A tyrosine on one of the target's helices offers a binder both an aromatic ring and a polar hydroxyl, with acidic residues and hydrophobic patches around it. The target is a DUF4240 domain-containing protein from Achromobacter, possibly just one domain of it.

Target sequence: MEINEYWELVEKARKSVDDPADAHAVAESLKEIIKTMDLESIKGAANAYTQLTRAAYNLQLWGAAYVINGGCSDDGFDYFIGWLIGQGKKTYEKALADPDWLAKVEVEADEAYCEDMLSVATQAYEELTGGYPTGLTVFPLPELGPIWDFDDAKEMRRRYPKLYEKFM

Starting binder sequence: SEERRRRQIFDSFAFLSKRLSEAYEKNSHKLTDEEREFVEFFLRNYARFVLEGLTYSDEAIEFYRENKKEAFEILRKMQR

Structure prediction before any mutation:
């Protein structure tokens, strides 16, 4: 499945819910949409989601998640990326280009996460077949760049001035 | 809130500990004996705080604050 095809499914899900900012509602609608597809396309959707998570896996975005959510463990960052994908292609691309731009997105402190997004396609497959999909593509996590201290207020205010003002 | 602040600090401690452990496994040869001893000391204390349920304690927070600067410097050395 091409990445833009996956984004079309996400946009369809977002249009189907009352509040597209609610990533949990989007995840549930996206699962129902994916369940209408053939099994190979469902596996393609699982692979597309994982590709998008790998493209977002960097320290700049992790630091933004830390500011918004009041801390961000490894699992917490996975859930943040799920939330971000649920916000749609435009928000996702803007956040990757400039994570501080997320200060413009309407989200409450400590609520920019969605665990459900991680398993939407694999749950759709399991609900249709009774089994977990096999033959999914492996996408290794990229190496992180040079680390800085997310608790350094001066550093974080410098890197995320808008997010820091809004959440800190 | 104080609870939010303690969670933030411990998440940073966990993050640094995991990155330090991963780099150490691959690149400990880049370190002096003193630096290796520090890394093992730092990681052992992280593990102790988790095992003993002390993650949000004043002791864990103070340990992290006292030691994080040296831990970050050593981590950057291994990542070079």
């Amino acid at each position: 499945m091409e990445i833009n095809e996956y984004w079309e499914l996400v946009e369809k899900a977002r249009k189907s819910v009352d509040d597209p900012a609610d990533a949990h509602a989007v995840a549930e609608s996206l699962k129902e949409i994916i369940k209408t597809m053939d099994l190979e396309s469902i596996k393609g959707a699982a692979n597309a989601y994982t590709q998008l998570t790998r493209a977002a896996y960097n320290l700049q975005l992790w630091g933004a998640a830390y500011v918004i959510n009041g801390g961000c463990s490894d699992d917490g960052f996975d859930y943040f990326i799920g939330w971000l994908i649920g916000q749609g292609k435009k928000t996702y691309e803007k956040a990757l280009a400039d994570p501080d731009w997320l200060a413009k997105v309407e989200v409450e402190a400590d609520e920019a996460y969605c665990e459900d997004m991680l398993s939407v396609a694999t749950q759709a497959y399991e609900e249709l077949t009774g089994g977990y999909p096999t033959g999914l593509t492996v996408f290794p996590l990229p190496e992180l760049g040079p680390i800085w201290d997310f608790d350094d207020a001066k550093e974080m205010r410098r890197r995320y001035p808008k997010l820091y003002e809004k959440f800190m | 809130s104080e609870e939010r602040r303690r969670r933030q600090i411990f998440d940073s401690f966990a993050f640094l500990s995991k990155r330090l452990s991963e780099a150490y496994e691959k690149n400990s040869h880049k370190l002096t004996d003193e630096e290796r001893e520090f890394v093992e000391f730092f990681l052992r204390n992280y593990a102790r705080f988790v095992l003993e349920g002390l993650t949000y304690s004043d002791e864990a927070i103070e340990f992290y604050r006292e030691n994080k600067k040296e831990a970050f410097e050593i981590l950057r050395k291994m990542q070079r």

The binder is an 80-residue minibinder that meets the target with its first and third helices. All structures and binding effects here are computed, not measured. Each step tests a mutation on the working design, the best version so far.

## Step 1: Phe41Trp

Problem: Could Phe41Trp, in the binder's second helix, weaken the interaction with the target?

Solution: Unlikely; predicted binding stays similar. Neither ring makes steady contact with the target, so the extra bulk apparently has nothing to grip. Phe41 stays.

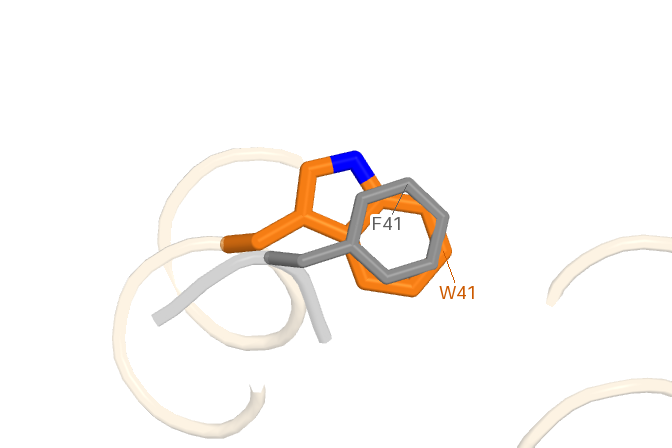
Phe41Trp, with no target residue near enough to draw; close-ups show the old side chain in gray, the new in orange and target residues in blue. Dashes in these pictures mark polar contacts in a single prediction; the discussion ignores those that don't recur across predictions.

## Step 2: Gln79Met

Problem: Does Gln79Met, late in the third helix, weaken or strengthen association with the target?

Solution: It is predicted to strengthen it. Glutamine only grazes the target's Gly145, Pro146 and Ile147, whereas methionine rests against Ile147, probably a better match for that hydrophobic side chain. Meanwhile, the target's Asp151 trades a hydrogen bond from binder Ser12 for a salt bridge with Lys68. Met79 joins the working design.

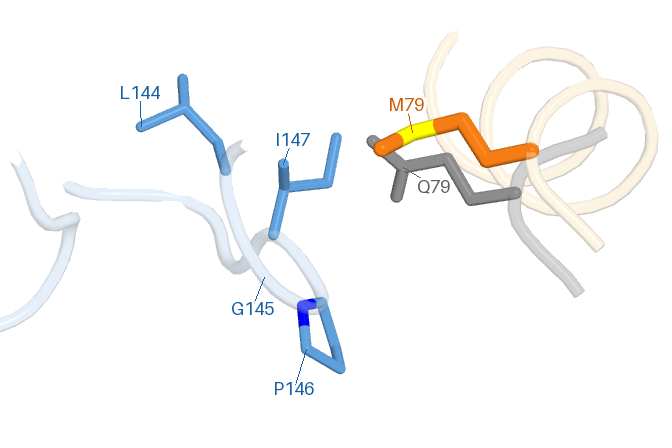
Gln79Met beside target Leu144, Gly145, Pro146 and Ile147.

## Step 3: Lys68Ala

Problem: Does Lys68Ala, in the third helix, leave the target bound more firmly than the working design does?

Solution: No, far less firmly in the prediction, which finds no reliable binding position. The lysine lies against the target's Asp149 and forms salt bridges with it and Asp151. Alanine has neither the reach nor the charge to serve this acidic loop. Lys68 stays.

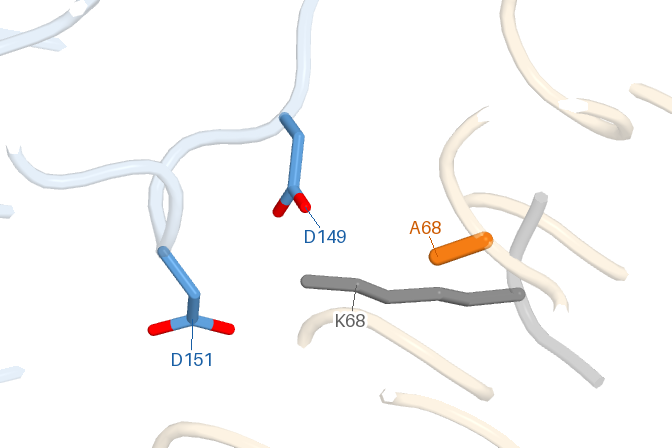
Lys68Ala with target Asp149 and Asp151.

## Step 4: Arg4Glu

Problem: Could Arg4Glu, early in the first helix, weaken the interaction?

Solution: Yes, predicted binding is much weaker, and the binder cannot be placed with confidence. Arginine hydrogen-bonds to the backbone of the target's Val67 and Ile68, lies against Gly70 and forms a salt bridge with Asp110. Glutamate cannot donate those hydrogen bonds and probably repels Asp110. Arg4 stays.

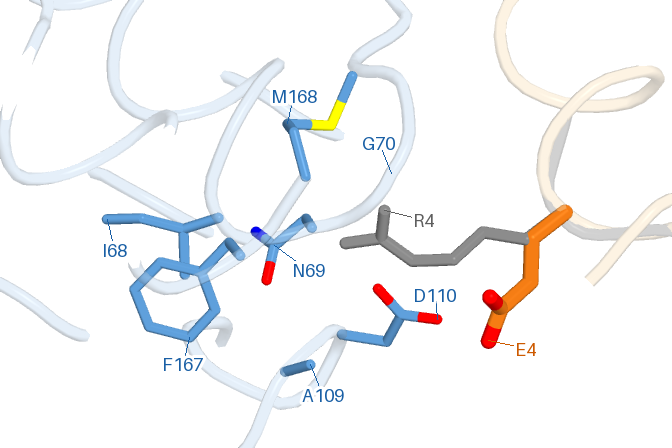
Arg4Glu, laid onto the earlier design's pose, near target Ile68, Gly70 and Asp110.

## Step 5: Arg65Lys

Problem: Does Arg65Lys, in the third helix, weaken or strengthen the association?

Solution: Neither, by prediction. The charge is preserved, and neither side chain holds a steady target contact here. The target's Asp151 switches from binder Lys68 back to Ser12, with no evident net effect. Arg65 stays.

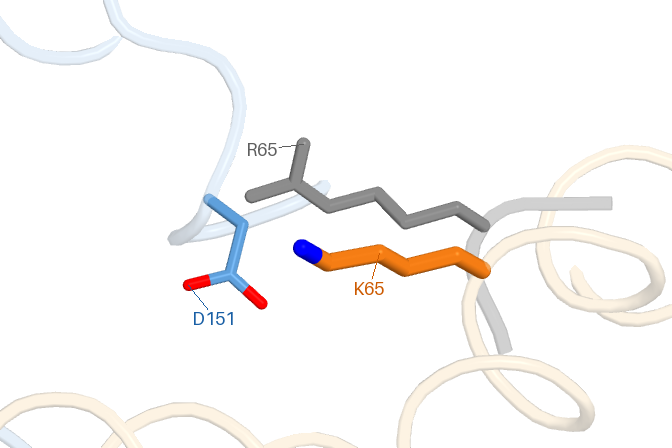
Arg65Lys near target Asp151.

## Step 6: Ser12Ala

Problem: Is the target held more firmly with Ser12Ala in the first helix?

Solution: Yes, more firmly, as modelled. Serine hydrogen-bonds to the target's Tyr66, while alanine nestles against it. Binder Phe15 also gains contact with target Phe150, and binder Tyr64 with Asp151. A small nonpolar group may fit better here, and alanine also favors helices. Ala12 is carried forward.

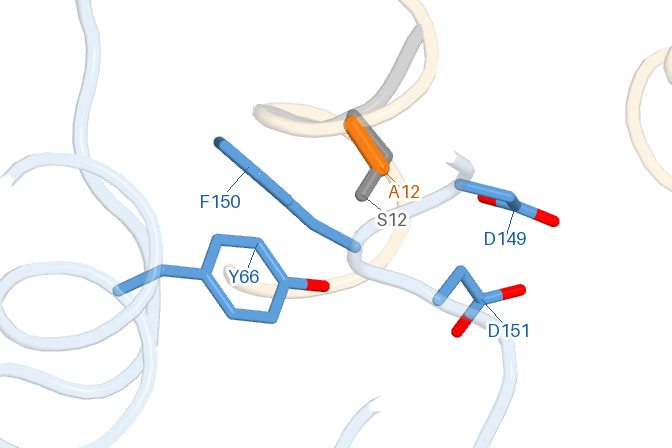
Ser12Ala with target Tyr66, Asp149, Phe150 and Asp151.

## Step 7: Ile9Asn

Problem: Could Ile9Asn, in the first helix, weaken the interaction?

Solution: Yes, it is predicted to. Isoleucine only brushes the target's Tyr66 and Asp151, and asparagine brushes Asp151 alone. However, binder Ala12 loses contact with Tyr66, while Arg5 loses a salt bridge to Asp151 and Tyr64 its contact there. Ile9 may help seat its neighbors, and it stays.

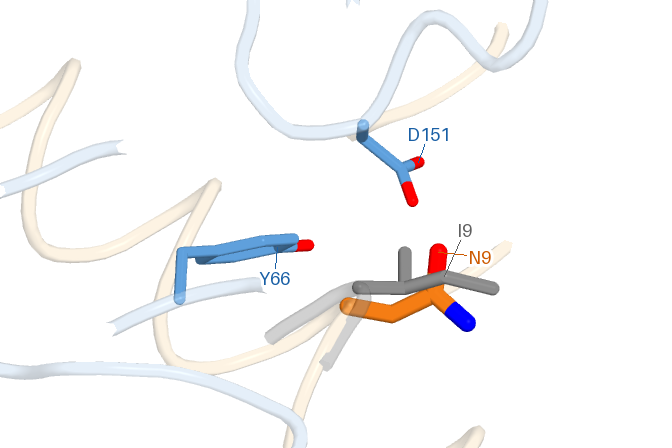
Ile9Asn near target Tyr66 and Asp151.

## Step 8: Ala12Leu

Problem: Does Ala12Leu, in the first helix, weaken or strengthen the association?

Solution: It greatly weakens predicted binding, leaving no trustworthy model of the complex. Alanine already touches the target's Tyr66. Since serine also fits, the likely trouble is that leucine is too large for the space. Ala12 stays.

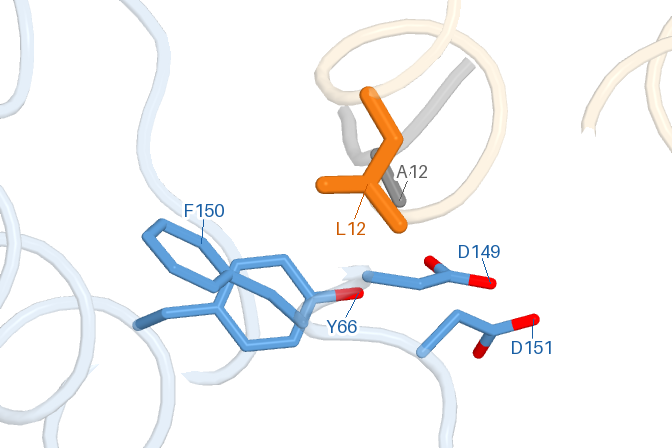
Ala12Leu with target Tyr66, Asp149, Phe150 and Asp151.

## Step 9: Gln8Met

Problem: Does Gln8Met, in the first helix, give a firmer hold on the target?

Solution: Yes, a far firmer one is predicted. Both residues make a backbone hydrogen bond to the target's Tyr66 and lie against Tyr66, Gly70 and Met168. Elsewhere, binder Arg65 replaces Arg5 in a salt bridge with Asp151, Phe15 leaves target Phe150, and Arg19 leaves Ile147. These contacts alone do not explain the gain, but methionine may suit the largely nonpolar patch better than an amide. Met8 enters the working design.

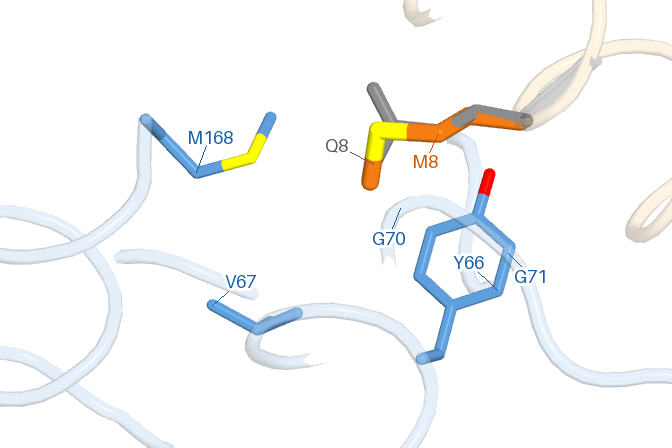
Gln8Met with target Tyr66, Gly70 and Met168.

## Step 10: Ala60Met

Problem: Could Ala60Met, in the third helix, weaken the interaction?

Solution: Unlikely; it is expected to stay similar. Neither residue steadily touches the target, and binder Arg19 regains contact with target Ile147 without clear benefit. Ala60 stays.

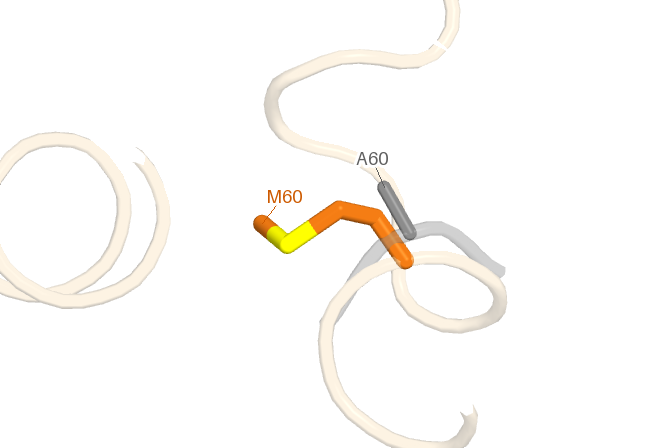
Ala60Met, with no target residue close enough to show.

## Step 11: Arg4His

Problem: Does Arg4His, in the first helix, weaken or strengthen the association?

Solution: It sharply weakens the computed association. Arginine by now hydrogen-bonds to the backbone of the target's Val67, Ile68 and Phe167, alongside its Asp110 salt bridge. Histidine, shorter and mostly neutral, keeps only the contact with Gly70. Avoiding negative charge is apparently not enough. Arg4 stays.

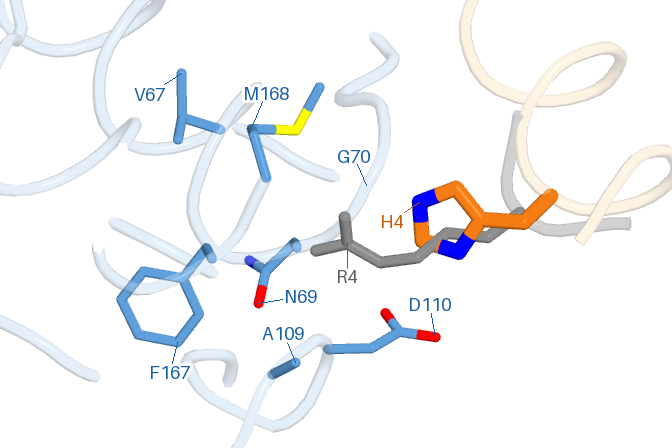
Arg4His with target Val67, Gly70, Asp110 and Phe167.

## Step 12: Tyr46Phe

Problem: Does Tyr46Phe, in the second helix, leave the target bound more firmly?

Solution: No, about as firmly in the model. The position has no steady target contact with or without its hydroxyl, so the interface has little to lose or gain. Tyr46 stays.

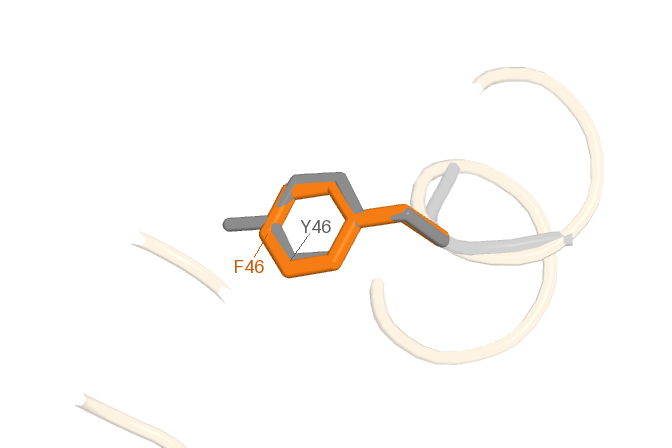
Tyr46Phe, with no target residue within drawing range.

## Step 13: Arg4Asp

Problem: Could Arg4Asp, in the first helix, weaken the interaction?

Solution: Yes, the predicted loss is large. Aspartate keeps none of arginine's contacts with the target's backbone or Asp110. The binder shifts, and its Lys18 loses the salt bridge and packing with target Asp74. Taken with glutamate and histidine, this suggests a need for arginine's length, charge and hydrogen-bond donors. Arg4 stays.

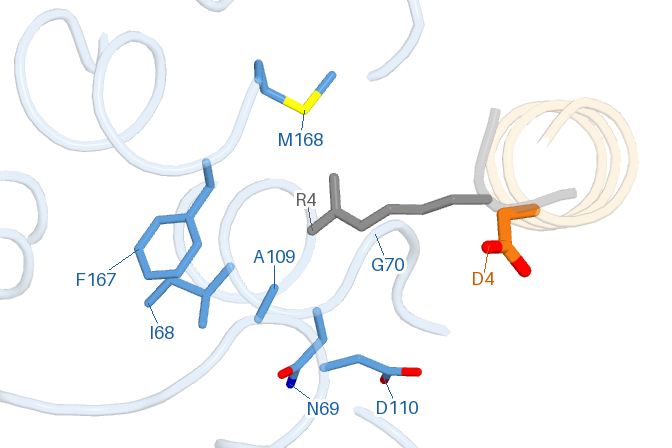
Arg4Asp near target Ile68, Gly70, Asp110 and Phe167.

## Step 14: Arg19Leu

Problem: Does Arg19Leu, in the first helix, weaken or strengthen the association?

Solution: It weakens it, by prediction. Leucine gives up arginine's salt bridge with the target's Asp74 and settles against Ile147, while binder Phe15 regains target Phe150. A purely nonpolar side chain may be a poor fit near Asp74, though the contacts do not settle the cause. Arg19 stays.

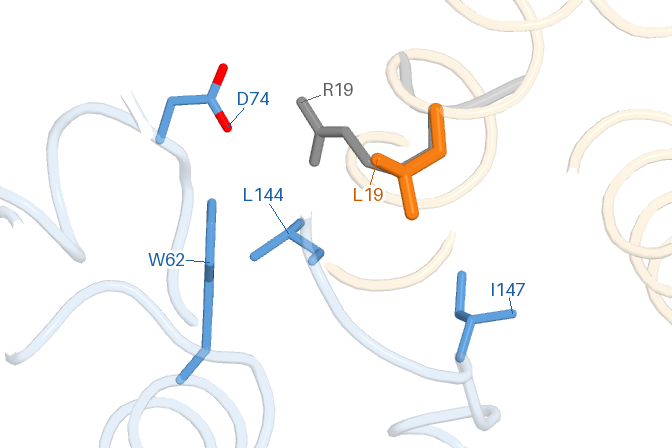
Arg19Leu with target Trp62, Asp74, Leu144 and Ile147.

## Step 15: Phe72Asn

Problem: Is the target held more firmly with Phe72Asn in the third helix?

Solution: No, the predicted hold is far looser. Phenylalanine covers the target's Ile147, Trp148 and Asp149, but asparagine only skims Ile147. Binder Arg76 also loses its hydrogen bond to the Ile147 backbone, although Phe15 gains target Phe150. This loop seems to need a broad hydrophobic partner. Phe72 stays.

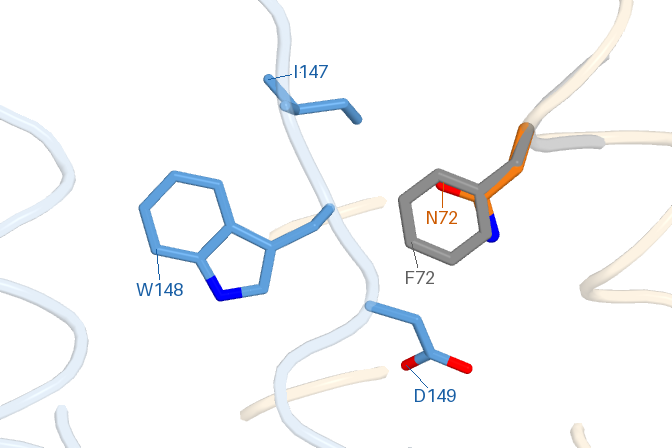
Phe72Asn with target Ile147, Trp148 and Asp149.

## Step 16: Phe15Leu

Problem: Could Phe15Leu, in the first helix, weaken the interaction?

Solution: Unlikely; modelled binding stays similar. Leucine keeps the target's Trp62 and Ile147 and exchanges Leu59 for Phe150. Binder Arg19 leaves Asp74 to lie against Leu144 and Ile147 and hydrogen-bond to the Gly145 backbone, while Arg76 loses its bond to Ile147. The patch seems to accept either hydrophobic shape. Phe15 stays.

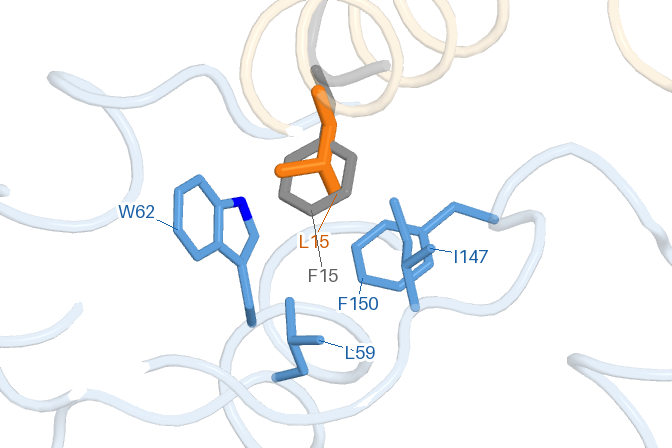
Phe15Leu with target Leu59, Trp62, Ile147 and Phe150.

## Step 17: Met8Arg

Problem: Does Met8Arg, in the first helix, weaken or strengthen the association?

Solution: It is predicted to weaken it. Arginine keeps methionine's contacts with the target's Tyr66, Gly70 and Met168, adding Gly71 and a backbone-to-backbone hydrogen bond with Gly70. However, binder Arg4 loses its bond to target Val67. As with glutamine, a polar tip probably suits this patch less well, despite the extra contacts. Met8 stays.

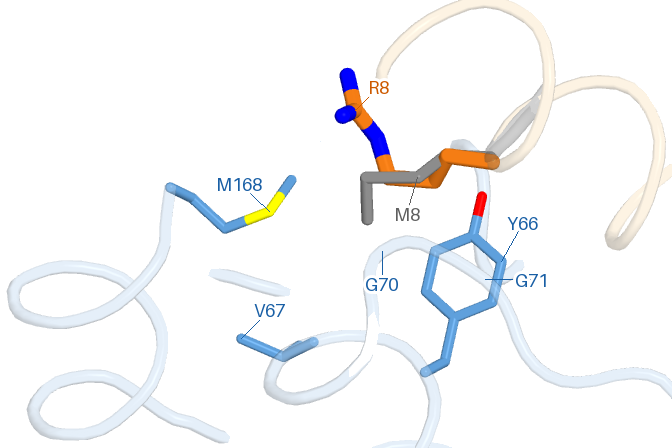
Met8Arg with target Tyr66, Val67, Gly70, Gly71 and Met168.

## Step 18: Arg19His

Problem: Does Arg19His, in the first helix, leave the target bound more firmly?

Solution: No, about as firmly, as computed. Histidine trades the salt bridge with the target's Asp74 for packing against Leu144 and Ile147. Binder Phe15 gains target Phe150, and Arg76 loses its bond to Ile147. The salt bridge thus appears dispensable, and histidine may fare better than leucine because it combines packing with polarity. Arg19 stays.

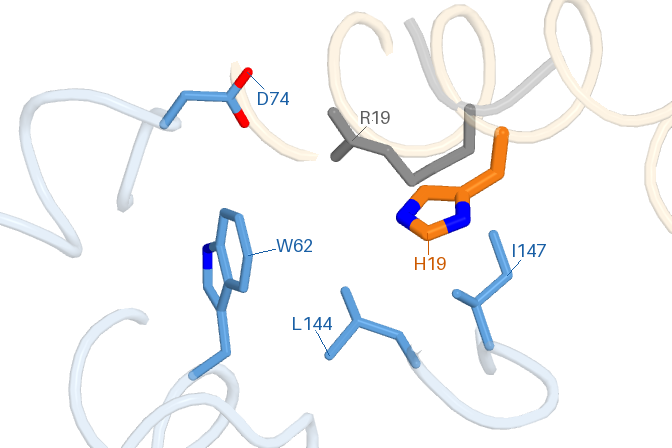
Arg19His with target Trp62, Asp74, Leu144 and Ile147.

## What the predictions favor

The best design is Gln8Met/Ser12Ala/Gln79Met, with a confidently modelled interface and far better predicted binding than the start.

Final binder sequence: SEERRRRMIFDAFAFLSKRLSEAYEKNSHKLTDEEREFVEFFLRNYARFVLEGLTYSDEAIEFYRENKKEAFEILRKMMR

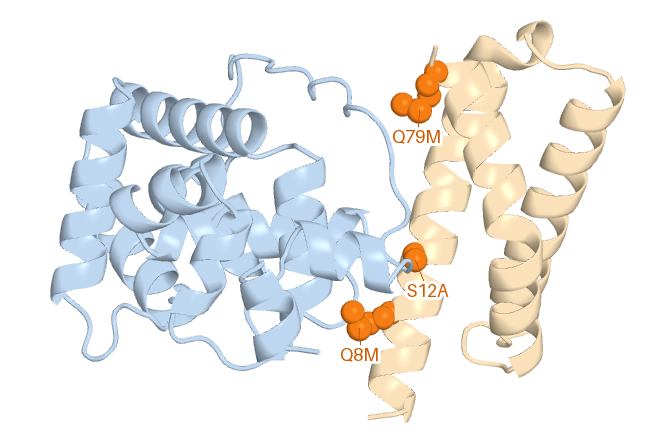
The final complex, with the target pale blue, the binder pale orange and side chains that differ from the start as orange spheres.

The predictions favor long, positive side chains facing the target's acidic loops: Arg4 for Asp110 and the nearby backbone, and Lys68 for Asp149 and Asp151. Binder Arg7, Asp11 and Lys18 add polar contacts with target Asp110, Cys72 and Asp74, respectively, but are not tested by mutation.

Around the target's Tyr66, they favor nonpolar residues of the proper size: methionine at binder position 8, alanine at 12 and isoleucine retained at 9. Around the target's Ile147, they favor hydrophobic cover from Phe72, Met79 and either phenylalanine or leucine at 15. Position 19 accepts arginine or histidine, and the substitutions tried at 41, 46, 60 and 65 make little difference.

The choices to avoid, as modelled, are acidic residues or histidine at binder position 4, alanine at 68, bulk at 12, polar replacements at 8, 9 or 72, and leucine at 19.